Scientist: The target is a DUF2007 domain-containing protein from Eubacteriales: MYYCTNCHRVTPERTESCPYCDKFDRLRPAEEADECRLTELDALNASVMESLLKEANVPYIARPMMGAGISAALGVTLEKFVFFVAYRDYARAQEQLEALLAPDDHAADADFADEDEESEDEDE

The starting design is an 84-residue minibinder: QSRLLRYWLLILRVMRLLKDNFTRRELERAVREVLAKEKLSREERRFLRAAARAAREFIGGEGKKMSEARMLLFFKRFIQRYAQ

Here is the predicted structure of the unmutated complex.
């Protein structure tokens, strides 16, 4: 695995230019302590990702791409977070990201109205 | 957009009442507490009840332990389908 010293991403092949940021001659073999850029997630996915990484005992940094105060004023759905992990944890972090983004195969939940028996009781 | 966020915030209020690992009964109790304590619209109450029903089926057994991470992942997917 190779580490880009410009954009902090990891790639399996050494190329003349980083495939992510296009900077020339920025790839070197990754080192265990390298702070690797994992992904960018919206607020909802970021909340779940934090819980997944904590459960897996993967140290991480999640940084807002916009200022937190500005994001709160504009609404959480506009807020995005960039996740970083040490290279030694990169493979485990990728497994959690794949689990987060995996297609949902629980189609049985689609019949919400038919299964919501308590929605008719307004006087709780 | 704002509806999706509203539902997610309600889920987080429920999850805050739970430990890292919990049972179906504990989840159902947490949902009832939010429904009792919060001033929720009819739509929000309908959502929480639907979410609790779906979560009950997802967890399955009453004594089965569920992790916070797995439950949050389930609720994220549920909200995306429910709101869209």

How does it sit?

Colleague: The structures and binding outcomes here are all predictions, with no measurements behind them. Binder helix 4 lays Ala69, Leu73 and Lys76 across a helical target patch that includes Leu44, Val48, Leu52 and Leu100, joined by Trp8 from helix 1. Farther along, binder Phe78, Arg81 and Tyr82 meet target Phe112 in an acidic loop region.

Scientist: What happens with Asn21 to Arg and Leu72 to Met in the binder?

Colleague: Computed binding goes up, and this variant becomes the parent sequence. On helix 4, Leu72 only grazes target Val48 and Ser51, whereas Met72 rests against target Ser47 and Val48. Flexible methionine may fit better, though loop residue 21, without lasting contact, could also contribute.

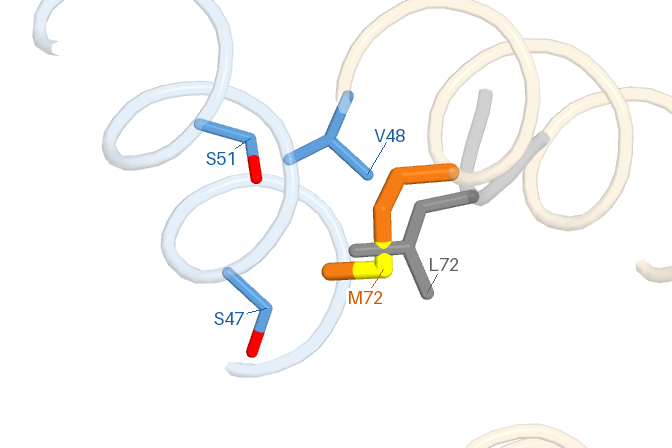
Leu72 to Met is shown with the old side chain gray, the new one orange, and target Ser47, Val48 and Ser51 blue. Dashes in these pictures mark polar contacts in a single prediction; some don't hold up in repeat predictions, and the text doesn't count them.

Scientist: And Arg42 to Asn with Ala54 to Trp?

Colleague: Computed binding goes down. The binder shifts, but neither helix 3 position holds the target before or after, so contacts don't explain it.

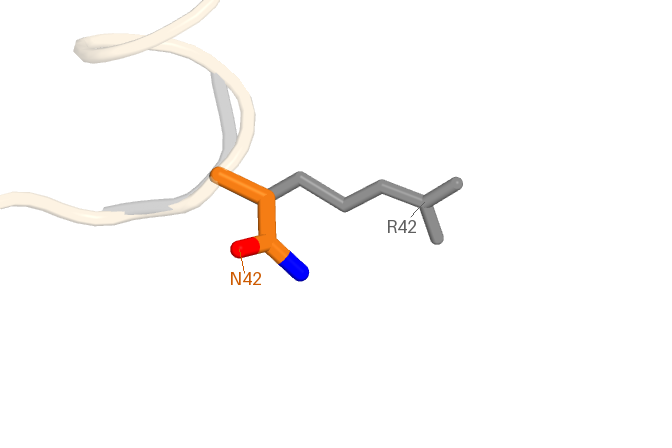
Arg42 to Asn is shown with the old binder overlaid on the new pose and no target residue nearby.

Scientist: What about Trp8 to Met and Arg45 to His?

Colleague: That pair lowers computed binding. Trp8 spans target Leu44, Ser47 and Val48, while methionine reaches only Leu44, suggesting the broad ring supplies useful coverage. Position 45 makes no steady contact. The binder also moves, and its Arg81 leaves target Phe112.

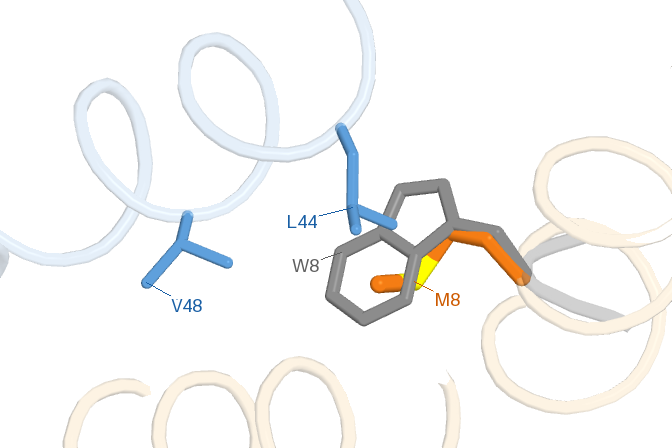
Trp8 to Met appears beside target Leu44 and Val48, with the old binder overlaid on the new pose.

Scientist: Ala54 to Arg with Arg81 to Ser?

Colleague: Computed binding drops. Arg81 forms a salt bridge with target Asp104 and lies against target Ala107 and Phe112. Serine loses all of this, and Arg54, skimming the acidic loop in a shifted pose, apparently cannot compensate.

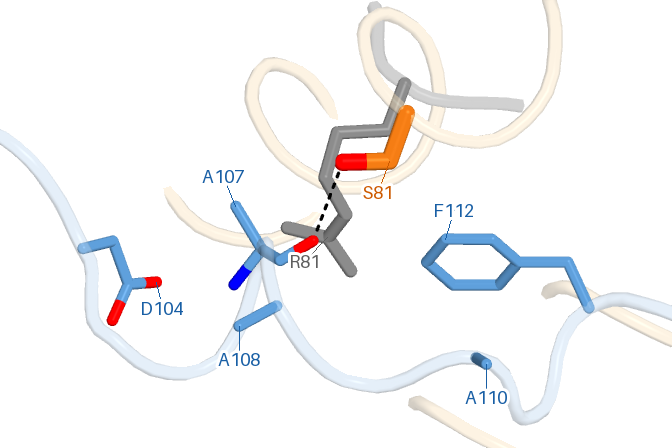
Arg81 to Ser is shown near target Asp104, Ala107 and Phe112.

Scientist: How do Glu57 to Asn and Ser67 to Ala fare?

Colleague: They bring computed binding down. Loop residue Ser67 hydrogen-bonds to target Glu55, and alanine lacks the necessary hydroxyl. That is the likelier cause, since position 57 has no stable contact either way.

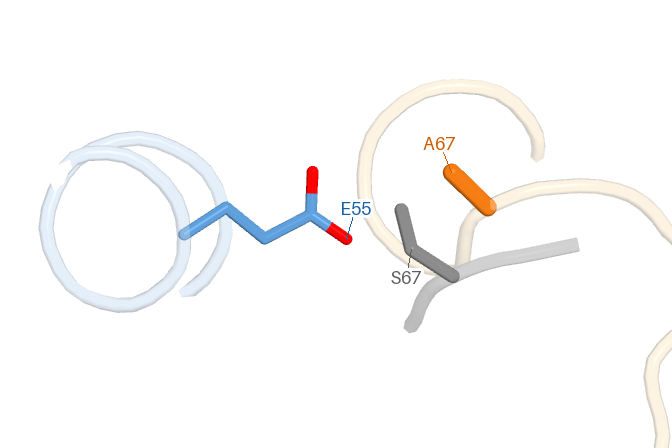
Ser67 to Ala appears beside target Glu55.

Scientist: Leu5 to Met and Glu38 to Val?

Colleague: Computed binding rises, and both substitutions join the parent sequence. On helix 1, Leu5 touches target Thr77, while Met5 only brushes target Ala43. Loop position 38 stays off the interface. The pose adjusts so that binder Met72 also reaches target Ser51, so the benefit may be indirect.

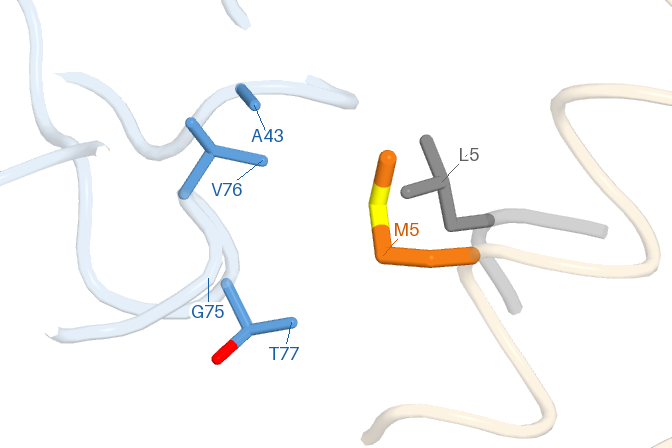
Leu5 to Met is drawn with target Ala43, Gly75, Val76 and Thr77.

Scientist: What of Arg45 to Gln with Met72 to Phe?

Colleague: Computed binding goes down sharply. Met72 covers target Ser47, Val48 and Ser51, but phenylalanine keeps only Ser51 as the binder moves. A rigid ring probably suits this surface poorly. Position 45 still has no steady partner.

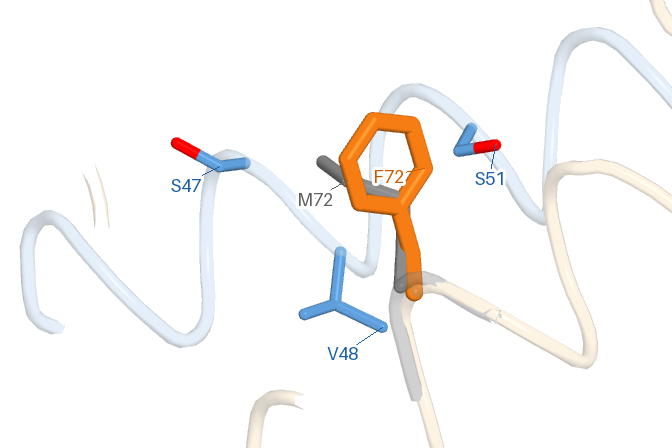
Met72 to Phe appears with target Ser47, Val48 and Ser51.

Scientist: Ala69 to Asn and Leu73 to Phe?

Colleague: There is a large fall in computed binding, and no reliable pose emerges. In the parent sequence, Ala69 nestles against target Ser51, Leu52 and Glu55, and Leu73 against target Val48 and Leu100. Either larger side chain could crowd that fit.

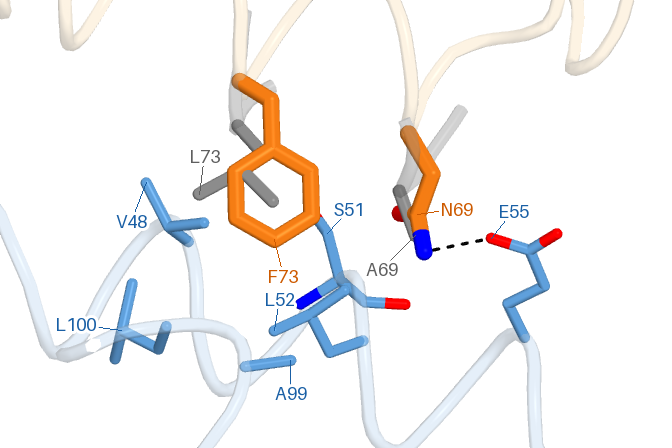
Ala69 to Asn and Leu73 to Phe are shown with target Val48, Ser51, Leu52, Glu55 and Leu100.

Scientist: And Arg46 to Asn with Ala69 to Thr?

Colleague: Computed binding falls steeply. Thr69 keeps alanine's neighbors and adds a hydrogen bond to target Ser51, but the pose shifts. Although binder Lys76 gains packing against target Asn45, Ser67 loses its bond to target Glu55, and Met72 leaves target Ser47 and Val48. With position 46 on helix 3 making no steady contact, extra bulk at 69 is the likelier cause.

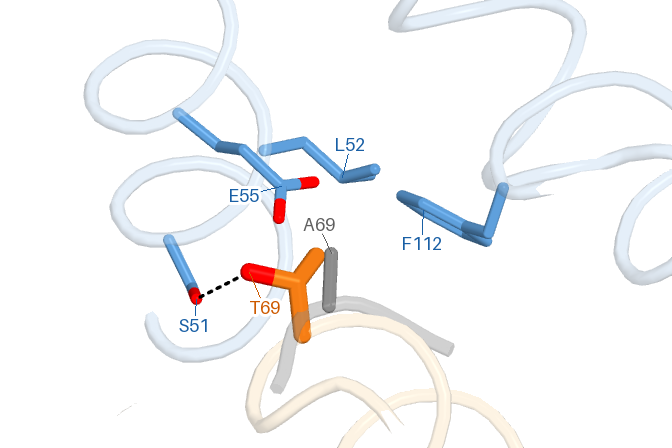
Ala69 to Thr appears near target Ser51, Leu52 and Glu55, with the old binder overlaid on the new pose.

Scientist: Leu73 to Ser with Arg81 to Val?

Colleague: This variant has much lower computed binding and cannot be placed with confidence. It removes both the leucine covering target Val48 and Leu100 and the charge pairing with target Asp104. Either loss could matter.

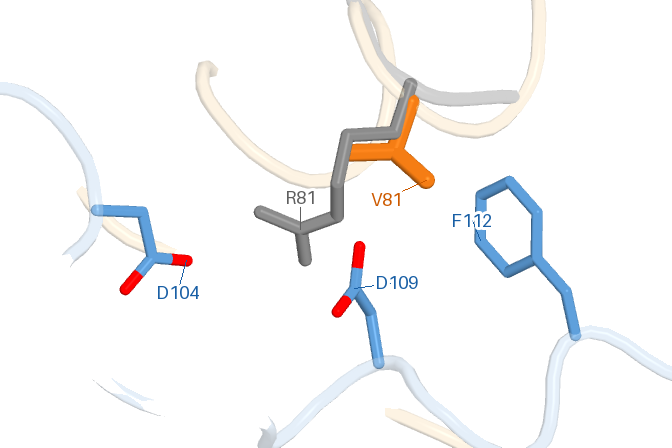
Arg81 to Val is overlaid on the earlier pose, beside target Asp104, Asp109 and Phe112.

Scientist: What about Arg46 to Glu and Lys76 to Asn?

Colleague: Computed binding goes far down, leaving the pose uncertain. Lys76 stretches along target Leu44, Val48 and Leu100, hydrogen-bonding to target Asn45 and the Leu100 backbone. Asparagine is probably too short for both jobs. Arg46 has no steady contact, though glutamate there might repel this acidic target.

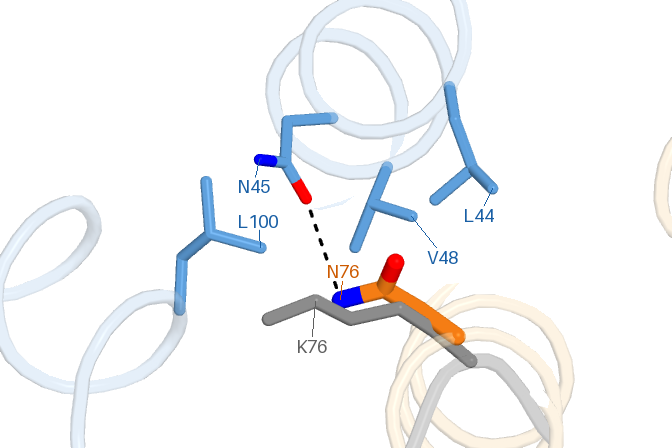
Lys76 to Asn is drawn with target Leu44, Asn45, Val48 and Leu100.

Scientist: Trp8 to Thr and Met72 to Val?

Colleague: Computed binding drops heavily, with no dependable pose. Both original side chains cover target Ser47 and Val48, which short, branched replacements may fail to reach. Their separate effects are unknown.

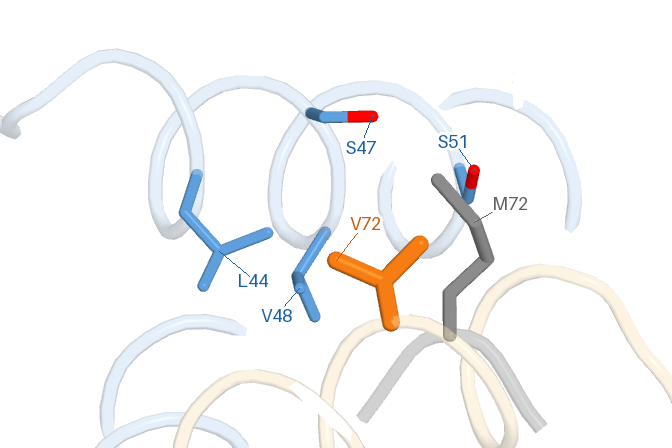
Met72 to Val appears with target Leu44, Ser47, Val48 and Ser51.

Scientist: And Ala69 to Leu with Phe78 to Tyr?

Colleague: They send computed binding far down, and the binder's placement is unresolved. Leucine may overfill alanine's space, consistent with the other substitutions there, but adding a hydroxyl to the ring that meets target Phe112 could also hurt.

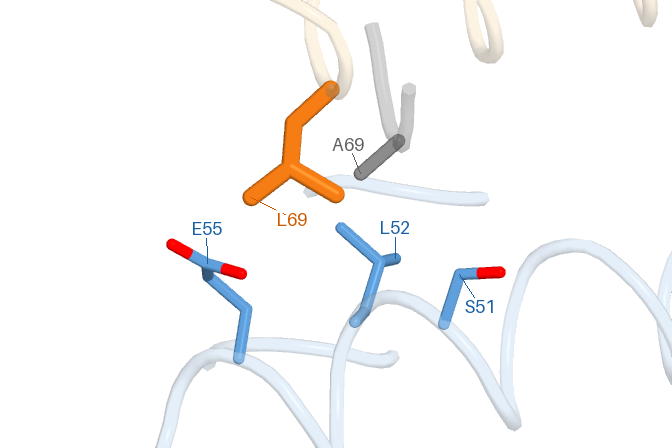
Ala69 to Leu is shown beside target Ser51, Leu52 and Glu55.

Scientist: Arg46 to Lys and Ala50 to Gly?

Colleague: Computed binding holds about level, so the parent sequence stays. Neither original helix 3 residue grips the target, and of the replacements only Gly50 grazes it, at Glu115. Binder Met72 slips off target Ser51 without evident cost.

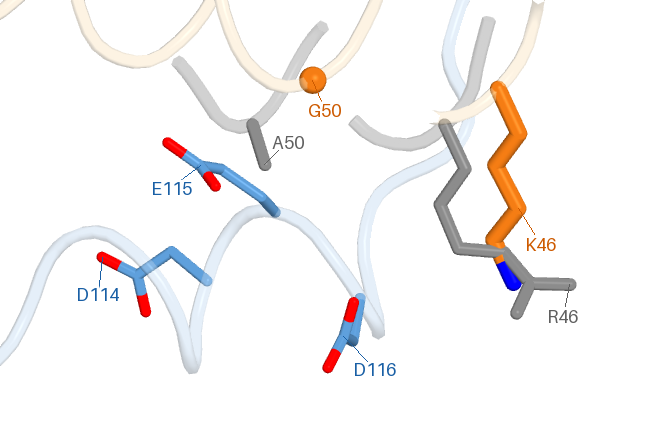
Arg46 to Lys and Ala50 to Gly appear with target Asp114, Glu115 and Asp116.

Scientist: How about Val38 to Glu with Ser67 to Thr?

Colleague: Computed binding is essentially unchanged, and neither is kept. Threonine's hydroxyl preserves the hydrogen bond to target Glu55, which may explain the tolerance. It also packs against that glutamate, while binder Met72 loses target Ser51. Position 38 remains uninvolved at the interface.

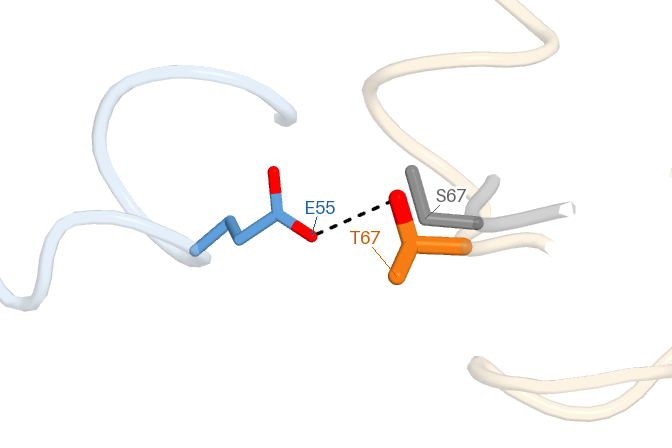
Ser67 to Thr is drawn beside target Glu55.

Scientist: Gln1 to Asn and Leu4 to Arg?

Colleague: Computed binding hardly moves, and the parent sequence stands. As the pose shifts, binder residue 1 gives up target Thr77 and Arg4 gains a glancing touch on target Leu44, suggesting this tip contributes little.

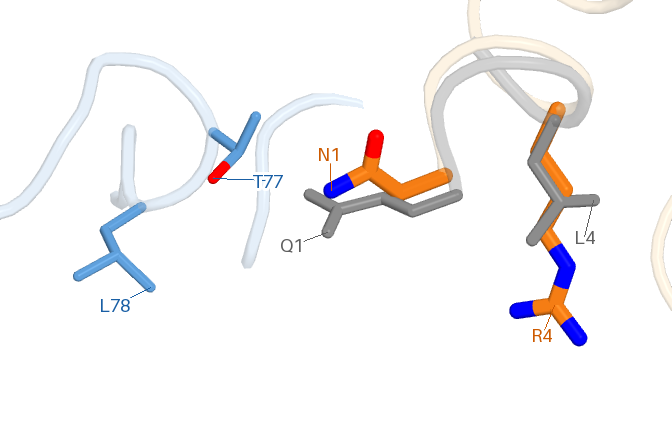
Gln1 to Asn and Leu4 to Arg are shown with target Thr77 and Leu78.

Scientist: And Met66 to Thr with Ala83 to Met?

Colleague: Computed binding goes up, and both are carried forward. The pose shifts, but neither loop position 66 nor helix 4 position 83 has a lasting contact before or after, leaving the gain unexplained.

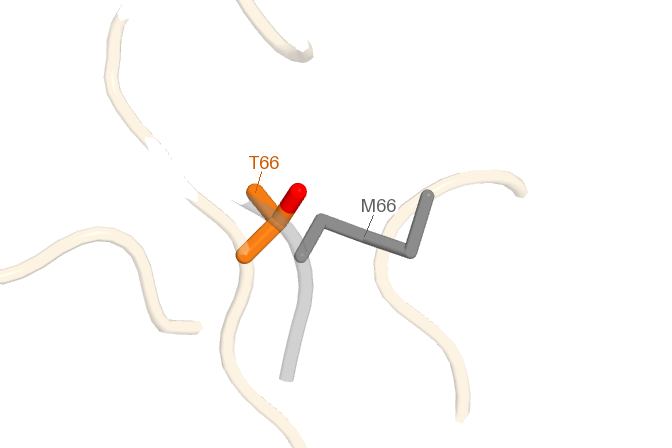
Met66 to Thr is shown with no target residue close enough to draw.

Scientist: Which design is best overall?

Colleague: That variant, with computed binding far above the start. It carries Leu5 to Met, Asn21 to Arg, Glu38 to Val, Met66 to Thr, Leu72 to Met and Ala83 to Met: QSRLMRYWLLILRVMRLLKDRFTRRELERAVREVLAKVKLSREERRFLRAAARAAREFIGGEGKKTSEARMMLFFKRFIQRYMQ

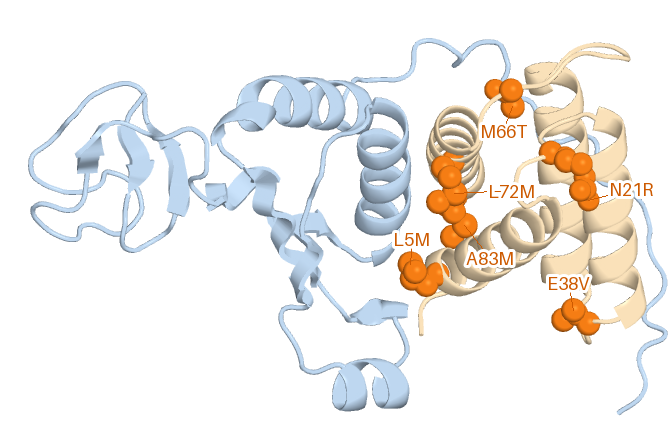
The final complex shows the target pale blue, the binder pale orange, and side chains that differ from the start as orange spheres.

Scientist: What does this target want from a binder?

Colleague: The substitutions come in pairs, so individual roles are inferred. Against the target's helical patch, the predictions favor a broad aromatic at binder position 8, tiny alanine at 69, flexible methionine at 72, hydrophobic leucine at 73, and a long lysine at 76 that both packs and hydrogen-bonds.

Around that core, they favor a hydroxyl at 67 for target Glu55 and arginine at 81 for target Asp104. The best design also retains Phe78 and Tyr82 against target Phe112, Arg77 bonded to the target's Ala99 backbone, and Arg49 paired with target Glu118.

They disfavor enlarging binder residue 69, putting rings at 72 or 73, and shortening the side chains that cover target Val48. Even an added hydrogen bond can accompany weaker predicted binding when neighboring contacts are lost.